User: What surface does this nanobody cover on its target, a response regulator receiver protein from Parvarchaeum?

Target: MRNTDITAEPGKEFVFRLKDGKEVGRAGTLNGFESLIRTLPSDSLEFHNNGKHFSAWLRYLKQDKIANAFDRIDSKGELLRKDLLNAIKLNKL

Starting nanobody: QVQLQESGGGLVQAGGSLRLSCAASRSISEFMFMNWYRQPPGMQRELVATISNDGSTTYADSVKGRFTISRDRARNTVYLQMNSLKPEDTGVYYCNAIDMDFPALAEGDYWGQGTQVTVSS

The predicted pose of the binder on its target:
Amino acid sequence: MRNTDITAEPGKEFVFRLKDGKEVGRAGTLNGFESLIRTLPSDSLEFHNNGKHFSAWLRYLKQDKIANAFDRIDSKGELLRKDLLNAIKLNKL
Amino acid sequence: QVQLQESGGGLVQAGGSLRLSCAASRSISEFMFMNWYRQPPGMQRELVATISNDGSTTYADSVKGRFTISRDRARNTVYLQMNSLKPEDTGVYYCNAIDMDFPALAEGDYWGQGTQVTVSS
């Protein structure tokens, strides 16, 4: 079935941070990653999007279509959250 | 391949001071963040202080005004100056560094072995 979650190897989990380095979440799977994007502070999303951290991790997971979509997103605040989630939804299937 | 070595822990009376050191096996300019965490007895690790590559610092509310994180680039060392110590500051203090190139990967997190700090009343 196509709902098998894509899982990072040990040590390759994504660590969500604020711009001061504080960890605010950690995801070892694509579904967990999406869930945290839905709930974590938009400041964390901005920090990681500005650094291209999301797209690098998604390419590690072989999710090149999602990663390419993320690279085109430069929005901020809650619009950024919406754009990232839409990119996941549209490119997962 | 990154080694972090903490030192400076010990037993101190409440109201006293300690200075912790964390020596890194690489240039600390290679890290996006260097952090101090602590693990109180029977509790989970908590972030205490952070210094960013650009020198910006942040602190947990419980230690603001009492603790100061600093660095010496020439010695590849980060310090935690702990003043006005309280029994609730007791715990194992860990140095942590976040790789500049992989700041969002768990494996880009490097950890020391920890140093015990015990604050008696």
């Amino acid at each position: 079935m196509r709902n098998t979650d894509i899982t990072a190897e040990p040590g390759k989990e994504f660590v969500f941070r604020l711009k001061d380095g504080k960890e605010v979440g950690r995801a070892g799977t694509l579904n967990g990653f999406e869930s945290l994007i839905r709930t974590l502070p938009s400041d964390s999303l901005e920090f990681h999007n500005n650094g291209k951290h999301f797209s690098a991790w998604l390419r590690y997971l072989k999710q090149d279509k999602i990663a390419n979509a993320f690279d085109r997103i430069d929005s901020k605040g809650e619009l950024l959250r919406k754009d990232l989630l839409n990119a996941i939804k549209l490119n997962k299937l | 391949q990154v080694q972090l070595q903490e030192s400076g822990g010990g037993l101190v009376q409440a109201g006293g001071s300690l200075r912790l050191s964390c020596a890194a096996s690489r240039s600390i300019s290679e890290f996006m963040f260097m952090n101090w965490y602590r693990q109180p007895p029977g509790m989970q690790r908590e972030l205490v202080a952070t210094i960013s590559n650009d020198g910006s610092t942040t602190y947990a509310d419980s230690v603001k005004g009492r603790f100061t994180i600093s660095r010496d680039r020439a010695r590849n060392t980060v310090y935690l100056q702990m003043n006005s110590l309280k029994p609730e500051d007791t715990g194992v203090y860990y140095c942590n560094a976040i790789d500049m190139d992989f700041p969002a990967l768990a494996e880009g997190d490097y950890w020391g072995q920890g140093t015990q700090v015990t604050v008696s009343s």

Model: It covers the target's strand and loops from G11 to E23, plus nearby R26 and the helical residues F47 and H53. The binder's CDR3 pairs with the target backbone, while CDR1 rests against the target's K19 to G21 loop and F47. Numbering is sequential along each chain, not an antibody scheme. Every structure and change in binding here is computed, not measured.

User: What does A106L do in CDR3?

Model: The binder's A106 lies against target G11 and E13, sharing a backbone hydrogen bond with E13. Predicted affinity falls sharply. Leucine keeps that bond and reaches target V15 and R26, but binder D109 loses its salt bridge to R26, possibly through crowding.

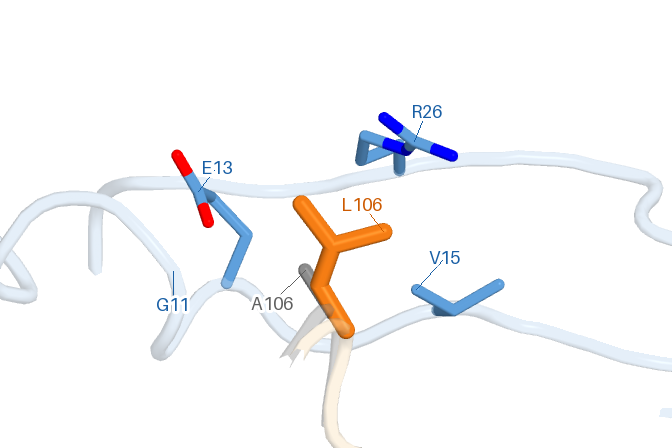
A106L beside target G11, E13, V15 and R26, with the old side chain gray, the new one orange and target residues blue. In every panel, a dashed line is a polar contact in that particular model; the description keeps to bonds found in a majority of the models.

User: What about F33Y, T50V, T58S and A106P together?

Model: In CDR1, F33 covers target K19, D20, G21 and F47. CDR2's T50 and T58 graze target D20, and A106 pairs with target E13. This mutant is far inferior by the score. It has no reliable placement, so contacts cannot explain why, though proline generally hinders backbone pairing.

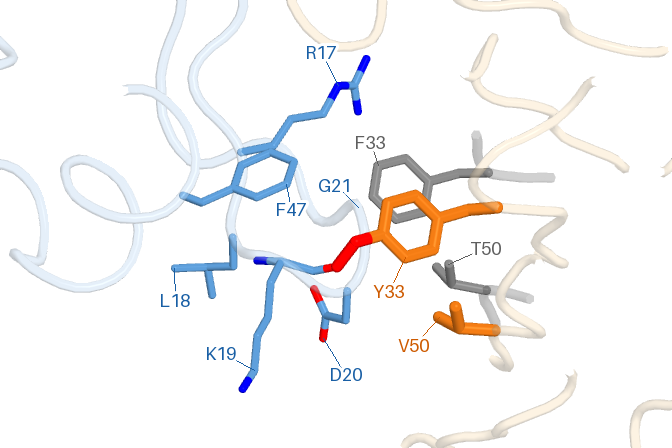
F33Y and T50V near target K19, D20, G21 and F47.

User: And P103I, A106G and E107R?

Model: P103 bonds through its backbone to target R17 and touches H53. A106 pairs with target E13, while E107 pairs with target G11 and forms a salt bridge with K12. The modelled interaction gets much weaker. The pose is uncertain, so repulsion between arginine and target K12 is only a possibility.

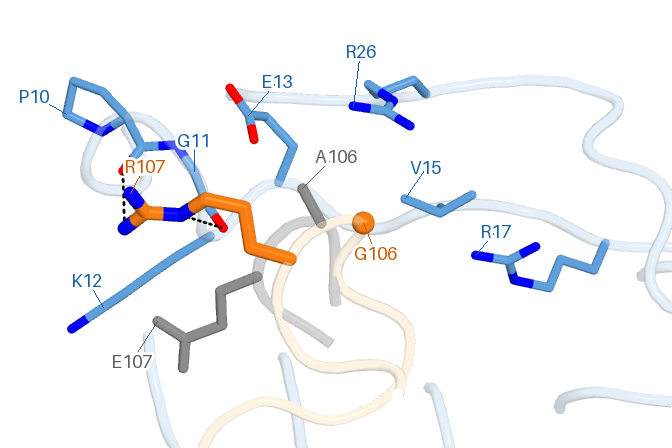
A106G and E107R near target G11, K12 and E13.

User: What happens with E107G alone?

Model: This removes the acidic side chain facing target K12. Predicted affinity decreases greatly, and no dependable pose emerges. The salt bridge may help anchor this version of CDR3, or glycine may loosen the loop.

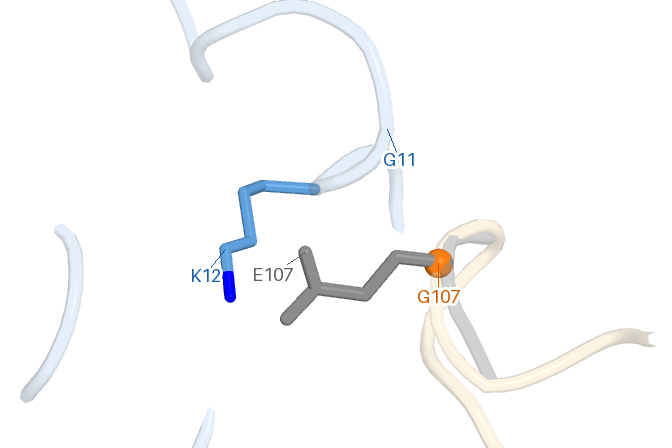
E107G beside target G11 and K12.

User: How does F33H fare?

Model: F33 spans the target's K19 to G21 loop and F47. The mutant is expected to be a weaker binder. Histidine hydrogen-bonds to the backbone of target K19 and G21 but loses F47, suggesting that polar bonds do not replace the phenyl ring's packing.

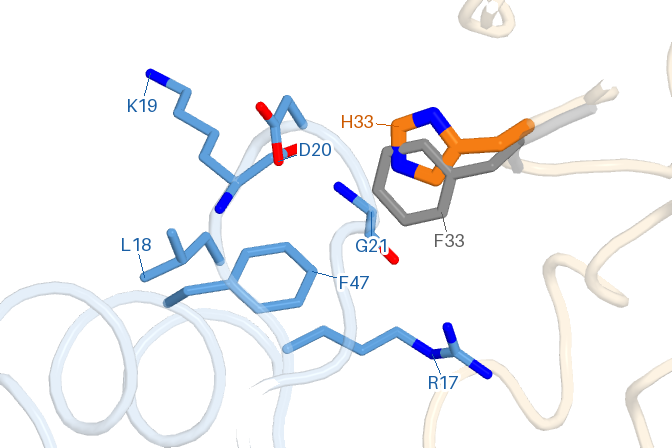
F33H near target K19, D20, G21 and F47.

User: What about F33A, T58A and L105V?

Model: F33 covers that same target loop, T58 skims target D20, and CDR3's L105 leans on target K12. Predicted affinity falls. A33 only brushes target D20, A58 has no lasting contact, and V105 makes just glancing ones. Lost packing is the likely cause, although binder I98 gains target G21.

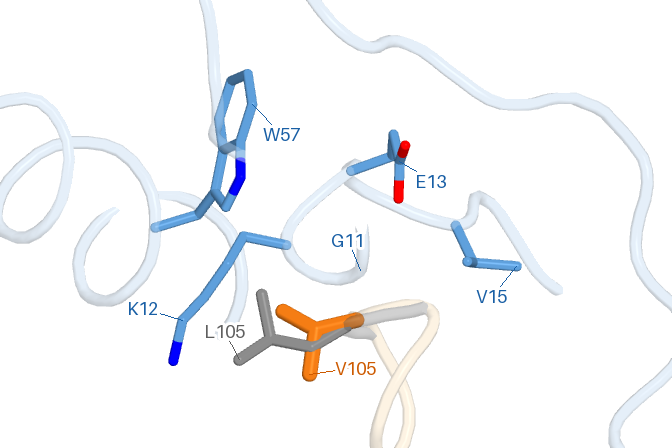
L105V near target G11, K12, E13, V15 and W57.

User: And A104Y?

Model: In CDR3, A104 touches target F14 and H53 and pairs with the backbone of V15. Predicted affinity rises greatly, making this the running best. Tyrosine retains those contacts and reaches target A56 and W57, while binder T50 gains a hydrogen bond to the backbone of target D20. The ring probably fills space against the helix that alanine leaves empty.

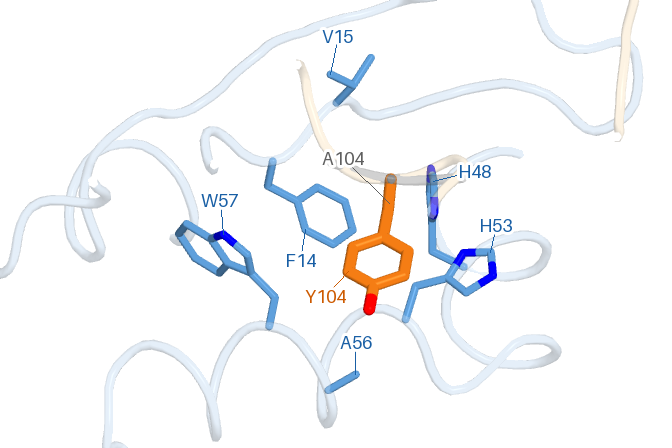
A104Y among target F14, V15, H53, A56 and W57.

User: With Y104 carried forward, what do F33Y, P103Y, E107L and D109L do?

Model: F33 covers the target loop, P103 bonds to target R17, and E107 bridges to target K12. CDR3's D109 forms salt bridges with target R17 and R26. The mutant is far inferior by the score and cannot be placed reliably. Removing two acids that face basic residues may contribute, but no mutation is isolated.

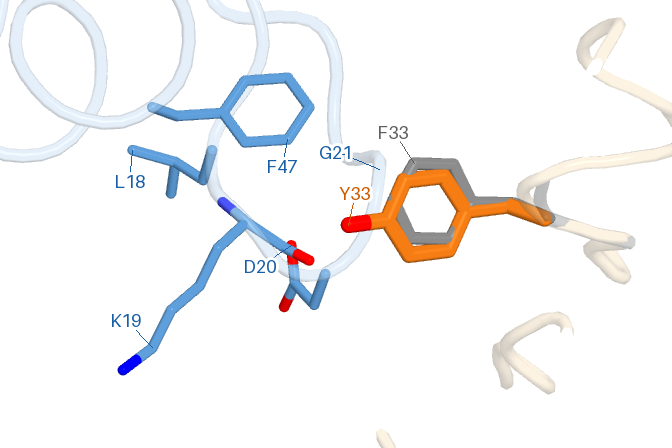
F33Y, with the mutant overlaid on the earlier design's pose, near target K19, D20, G21 and F47.

User: How about F33L, P103V and E107Y?

Model: The original residues meet the target's K19 to G21 loop and F47, its R17, and its G11 and K12, respectively. The modelled interaction gets much weaker. V103 and Y107 preserve the backbone bonds, but the bridge to target K12 disappears, L33 touches only target G21, and binder T50 loses its bond to target D20. These losses plausibly add up.

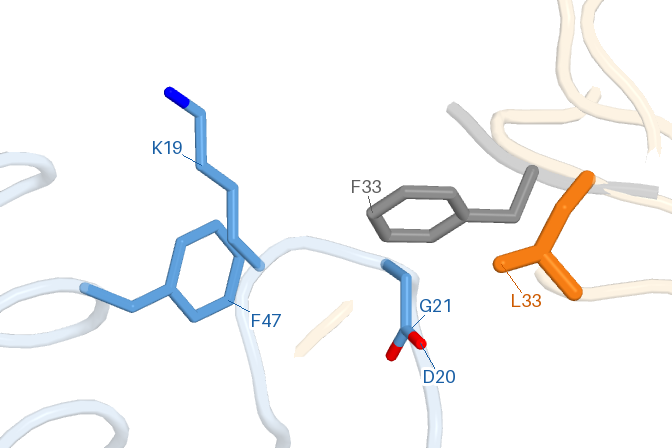
F33L beside target K19, D20, G21 and F47.

User: What does G108L do?

Model: G108, in CDR3, has no persistent contact with the target. Predicted affinity is about unchanged, and the mutation is not kept. Leucine finds no partner either, while binder Y104 loses target A56 and binder A106 loses a backbone bond to target G11, apparently at little cost.

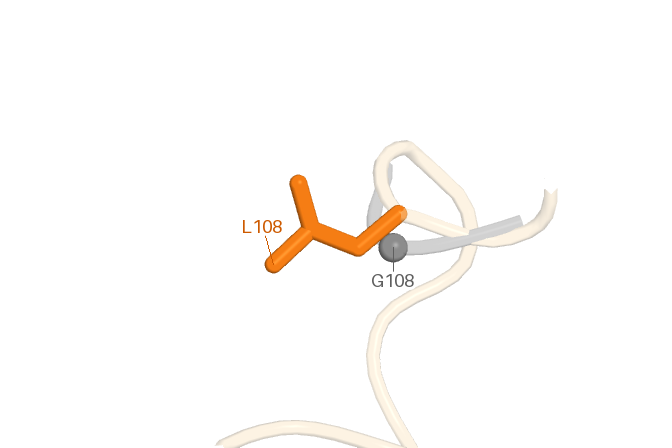
G108L, with no target residue close enough to draw.

User: And S52M, I98V, M100L and D109E?

Model: S52 in CDR2 and M100 in CDR3 lack stable contacts. I98 rests on target R17, and D109 bridges target R17 and R26 near the like-charged E23. Predicted affinity increases, and all four join the running best. M52 now touches target D20, V98 and E109 keep their predecessors' partners, and L100 has none. The added packing or glutamate's longer reach might help, but their effects cannot be separated.

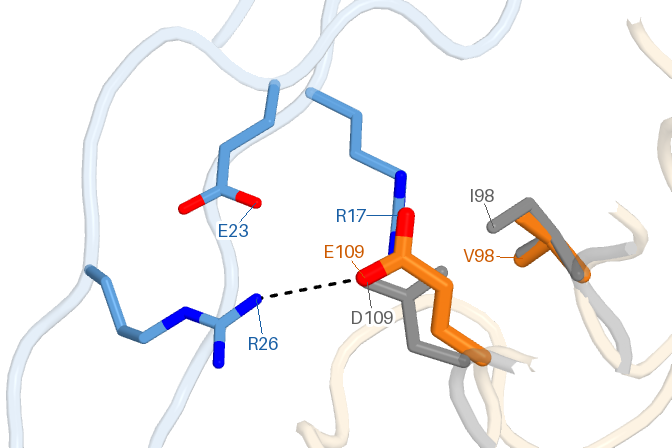
D109E and I98V near target R17, E23 and R26.

User: From there, what about M32Y, N53S and E107G?

Model: CDR1's M32 touches target F47, CDR2's N53 has no regular partner, and E107 engages target G11 and K12. This is expected to be a weaker binder. Y32 still meets target F47, S53 remains free, and G107 retains only the backbone bond to target G11. Losing the salt bridge may contribute.

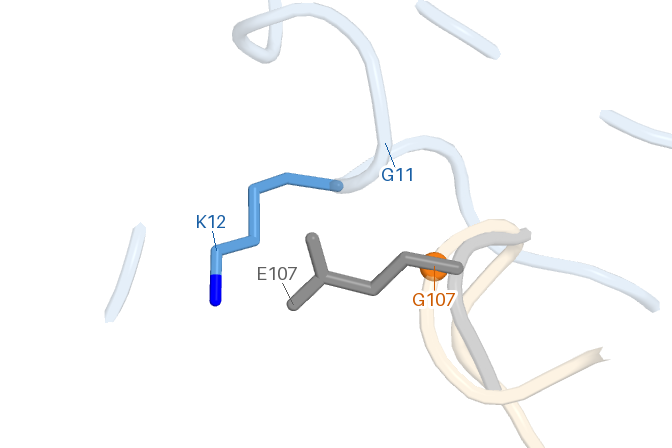
E107G next to target G11 and K12.

User: What if E107G comes with M34L and G108L?

Model: E107 holds target K12, whereas CDR1's M34 and CDR3's G108 make no sustained contact. The mutant is about level by the score, so the running best stands. Neither leucine engages the target, G107 keeps just its backbone bond, and binder M52 leaves target D20. The salt bridge thus seems dispensable in some settings, though the contacts do not show what compensates.

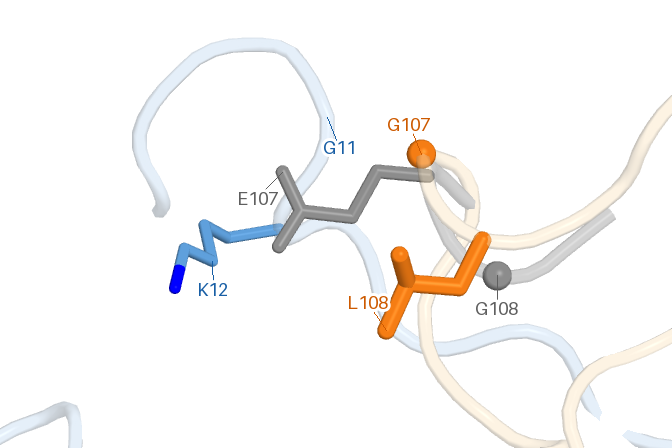
E107G and G108L near target G11 and K12.

User: How does Y104N fare?

Model: Y104 nestles against target F14, H53, A56 and W57. Predicted affinity decreases. Asparagine keeps target F14, H53 and the backbone bond to V15 but loses A56 and W57, supporting the idea that the ring's reach matters.

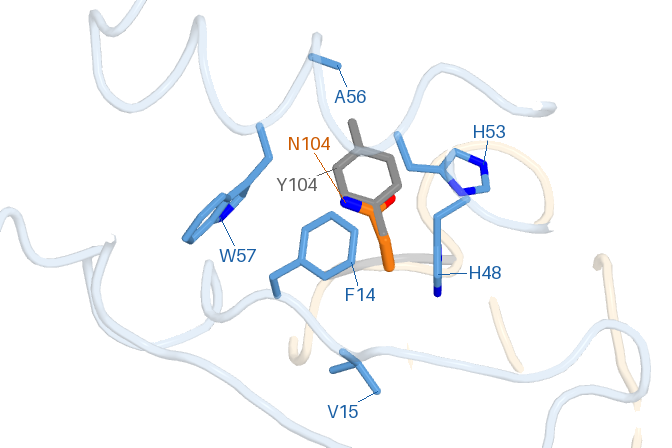
Y104N among target F14, H53, A56 and W57.

User: What about F33W, N35Y, Y104S and A106H?

Model: F33 covers the target loop, where CDR1's N35 grazes target D20. Y104 reaches the target helix, and A106 pairs with target E13. Predicted affinity falls steeply. New hydrogen bonds link W33 to target K19, Y35 to target R17 and G21, S104 to target H48 and H53, and H106 to target R26. However, S104 misses target A56 and W57, binder M32 loses target F47, and binder V98 loses target R17. Lost packing appears to outweigh the added bonds.

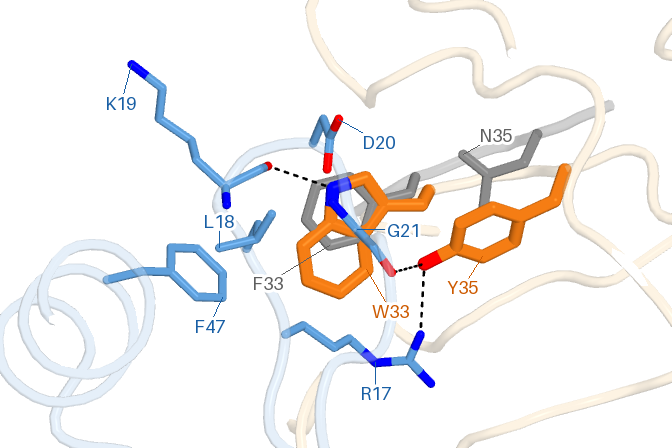
F33W and N35Y near target R17, K19, G21 and F47.

User: And D101K?

Model: D101, in CDR3, has no steady partner on the target. The modelled interaction stays about as strong, and the mutation is not adopted. Lysine also makes no lasting contact, probably explaining why the charge reversal is tolerated.

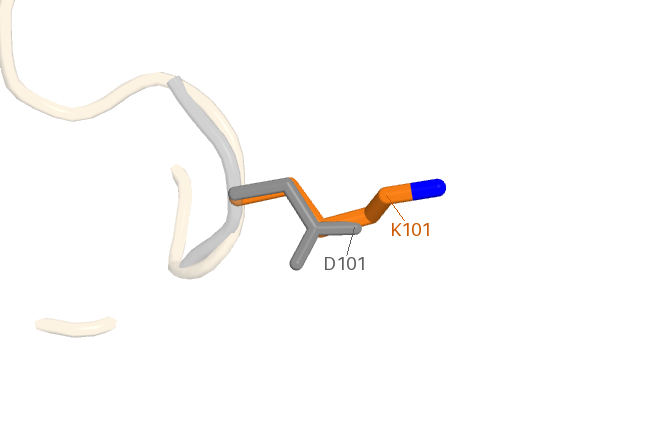
D101K, with no target residue near enough to show.

User: What does E109H do?

Model: E109 forms salt bridges with target R17 and R26, close to E23. The mutant is inferior by the score. Histidine offers only a hydrogen bond to target R17, so attraction to the arginines seems worth more than relief from the nearby acid.

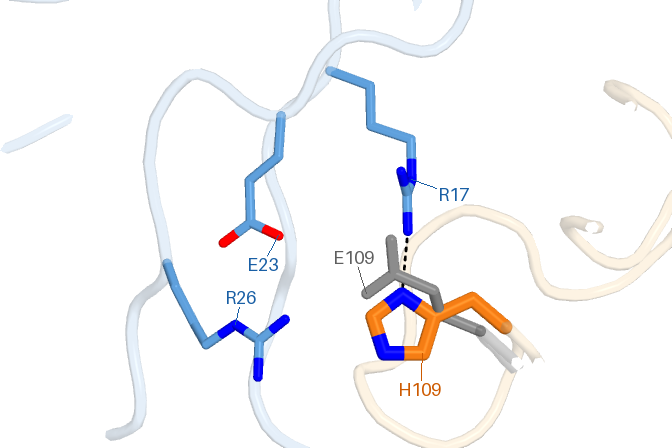
E109H beside target R17, E23 and R26.

User: How about M32Y, M34L and G108L?

Model: M32 lies against target F47, while M34 and G108 have no stable contacts. The modelled interaction gets stronger, and this becomes the running best. Y32 still touches target F47, and neither leucine gains a partner. Binder M52 and A106 stop packing against target D20 and G11, respectively. These contacts do not explain the gain, and no single mutation can take the credit.

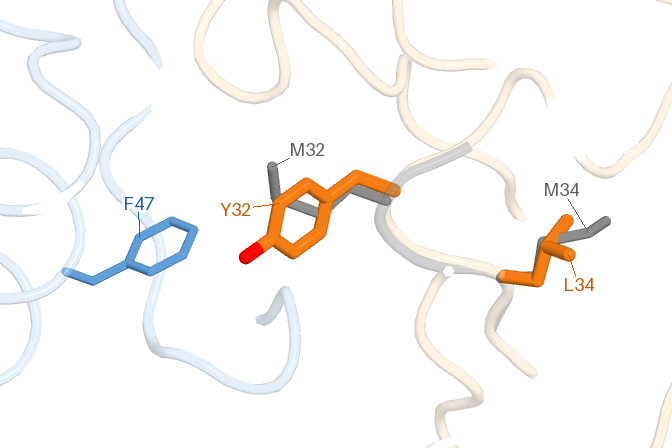
M32Y and M34L with target F47.

User: And Y32G, F33S and L105F?

Model: Y32 and F33 share target F47, F33 also covers target R17 and K19 to G21, and L105 touches target K12. The mutant is expected to be a much weaker binder. G32 loses contact, S33 merely brushes the target loop, and binder T58 leaves target D20. F105 adds target W57 and Y60, and binder A106 gains a backbone bond to target G11, but stripping CDR1 of these rings probably costs more.

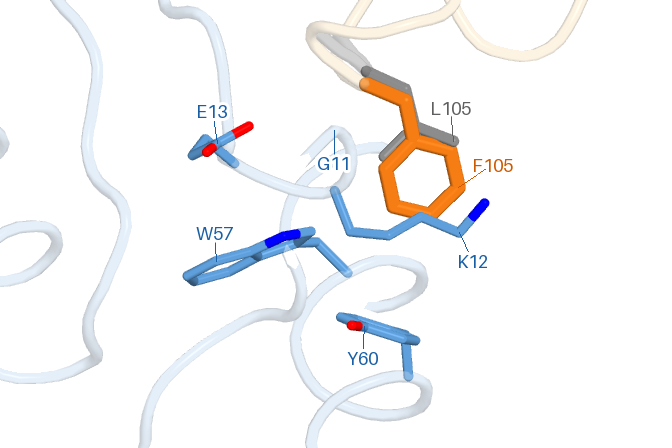
L105F near target K12, W57 and Y60.

User: Which design is best overall, and what does this target want from a binder?

Model: The best carries M32Y, M34L, S52M, I98V, M100L, A104Y, G108L and D109E. It is far superior to the start by the score, and its interface is predicted with confidence.

Final nanobody: QVQLQESGGGLVQAGGSLRLSCAASRSISEFYFLNWYRQPPGMQRELVATIMNDGSTTYADSVKGRFTISRDRARNTVYLQMNSLKPEDTGVYYCNAVDLDFPYLAELEYWGQGTQVTVSS

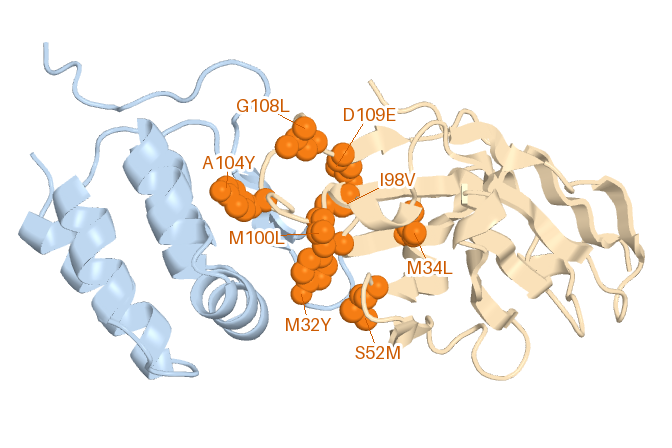
The final complex, with the target pale blue, the binder pale orange and side chains that differ from the start as orange spheres.

The predictions favor aromatic packing on two patches: binder Y104 against target F14, H53 and W57, and binder F33 across target R17, the K19 to G21 loop and F47, with binder Y32 alongside. A104Y is the only gain traced to a single mutation.

They also favor a CDR3 whose backbone at 103, 104, 106 and 107 bonds to target R17, V15, E13 and G11, respectively. Alanine suits binder position 106, and an acid at 109 suits target R17 and R26. Glutamate at 107, facing target K12, is the safer choice, although one combination tolerates its loss. Binder positions 101 and 108 appear more permissive. The predictions argue against bulk at 106, small side chains at 33 or 104, removing the charge at 109, and trading packing for extra hydrogen bonds.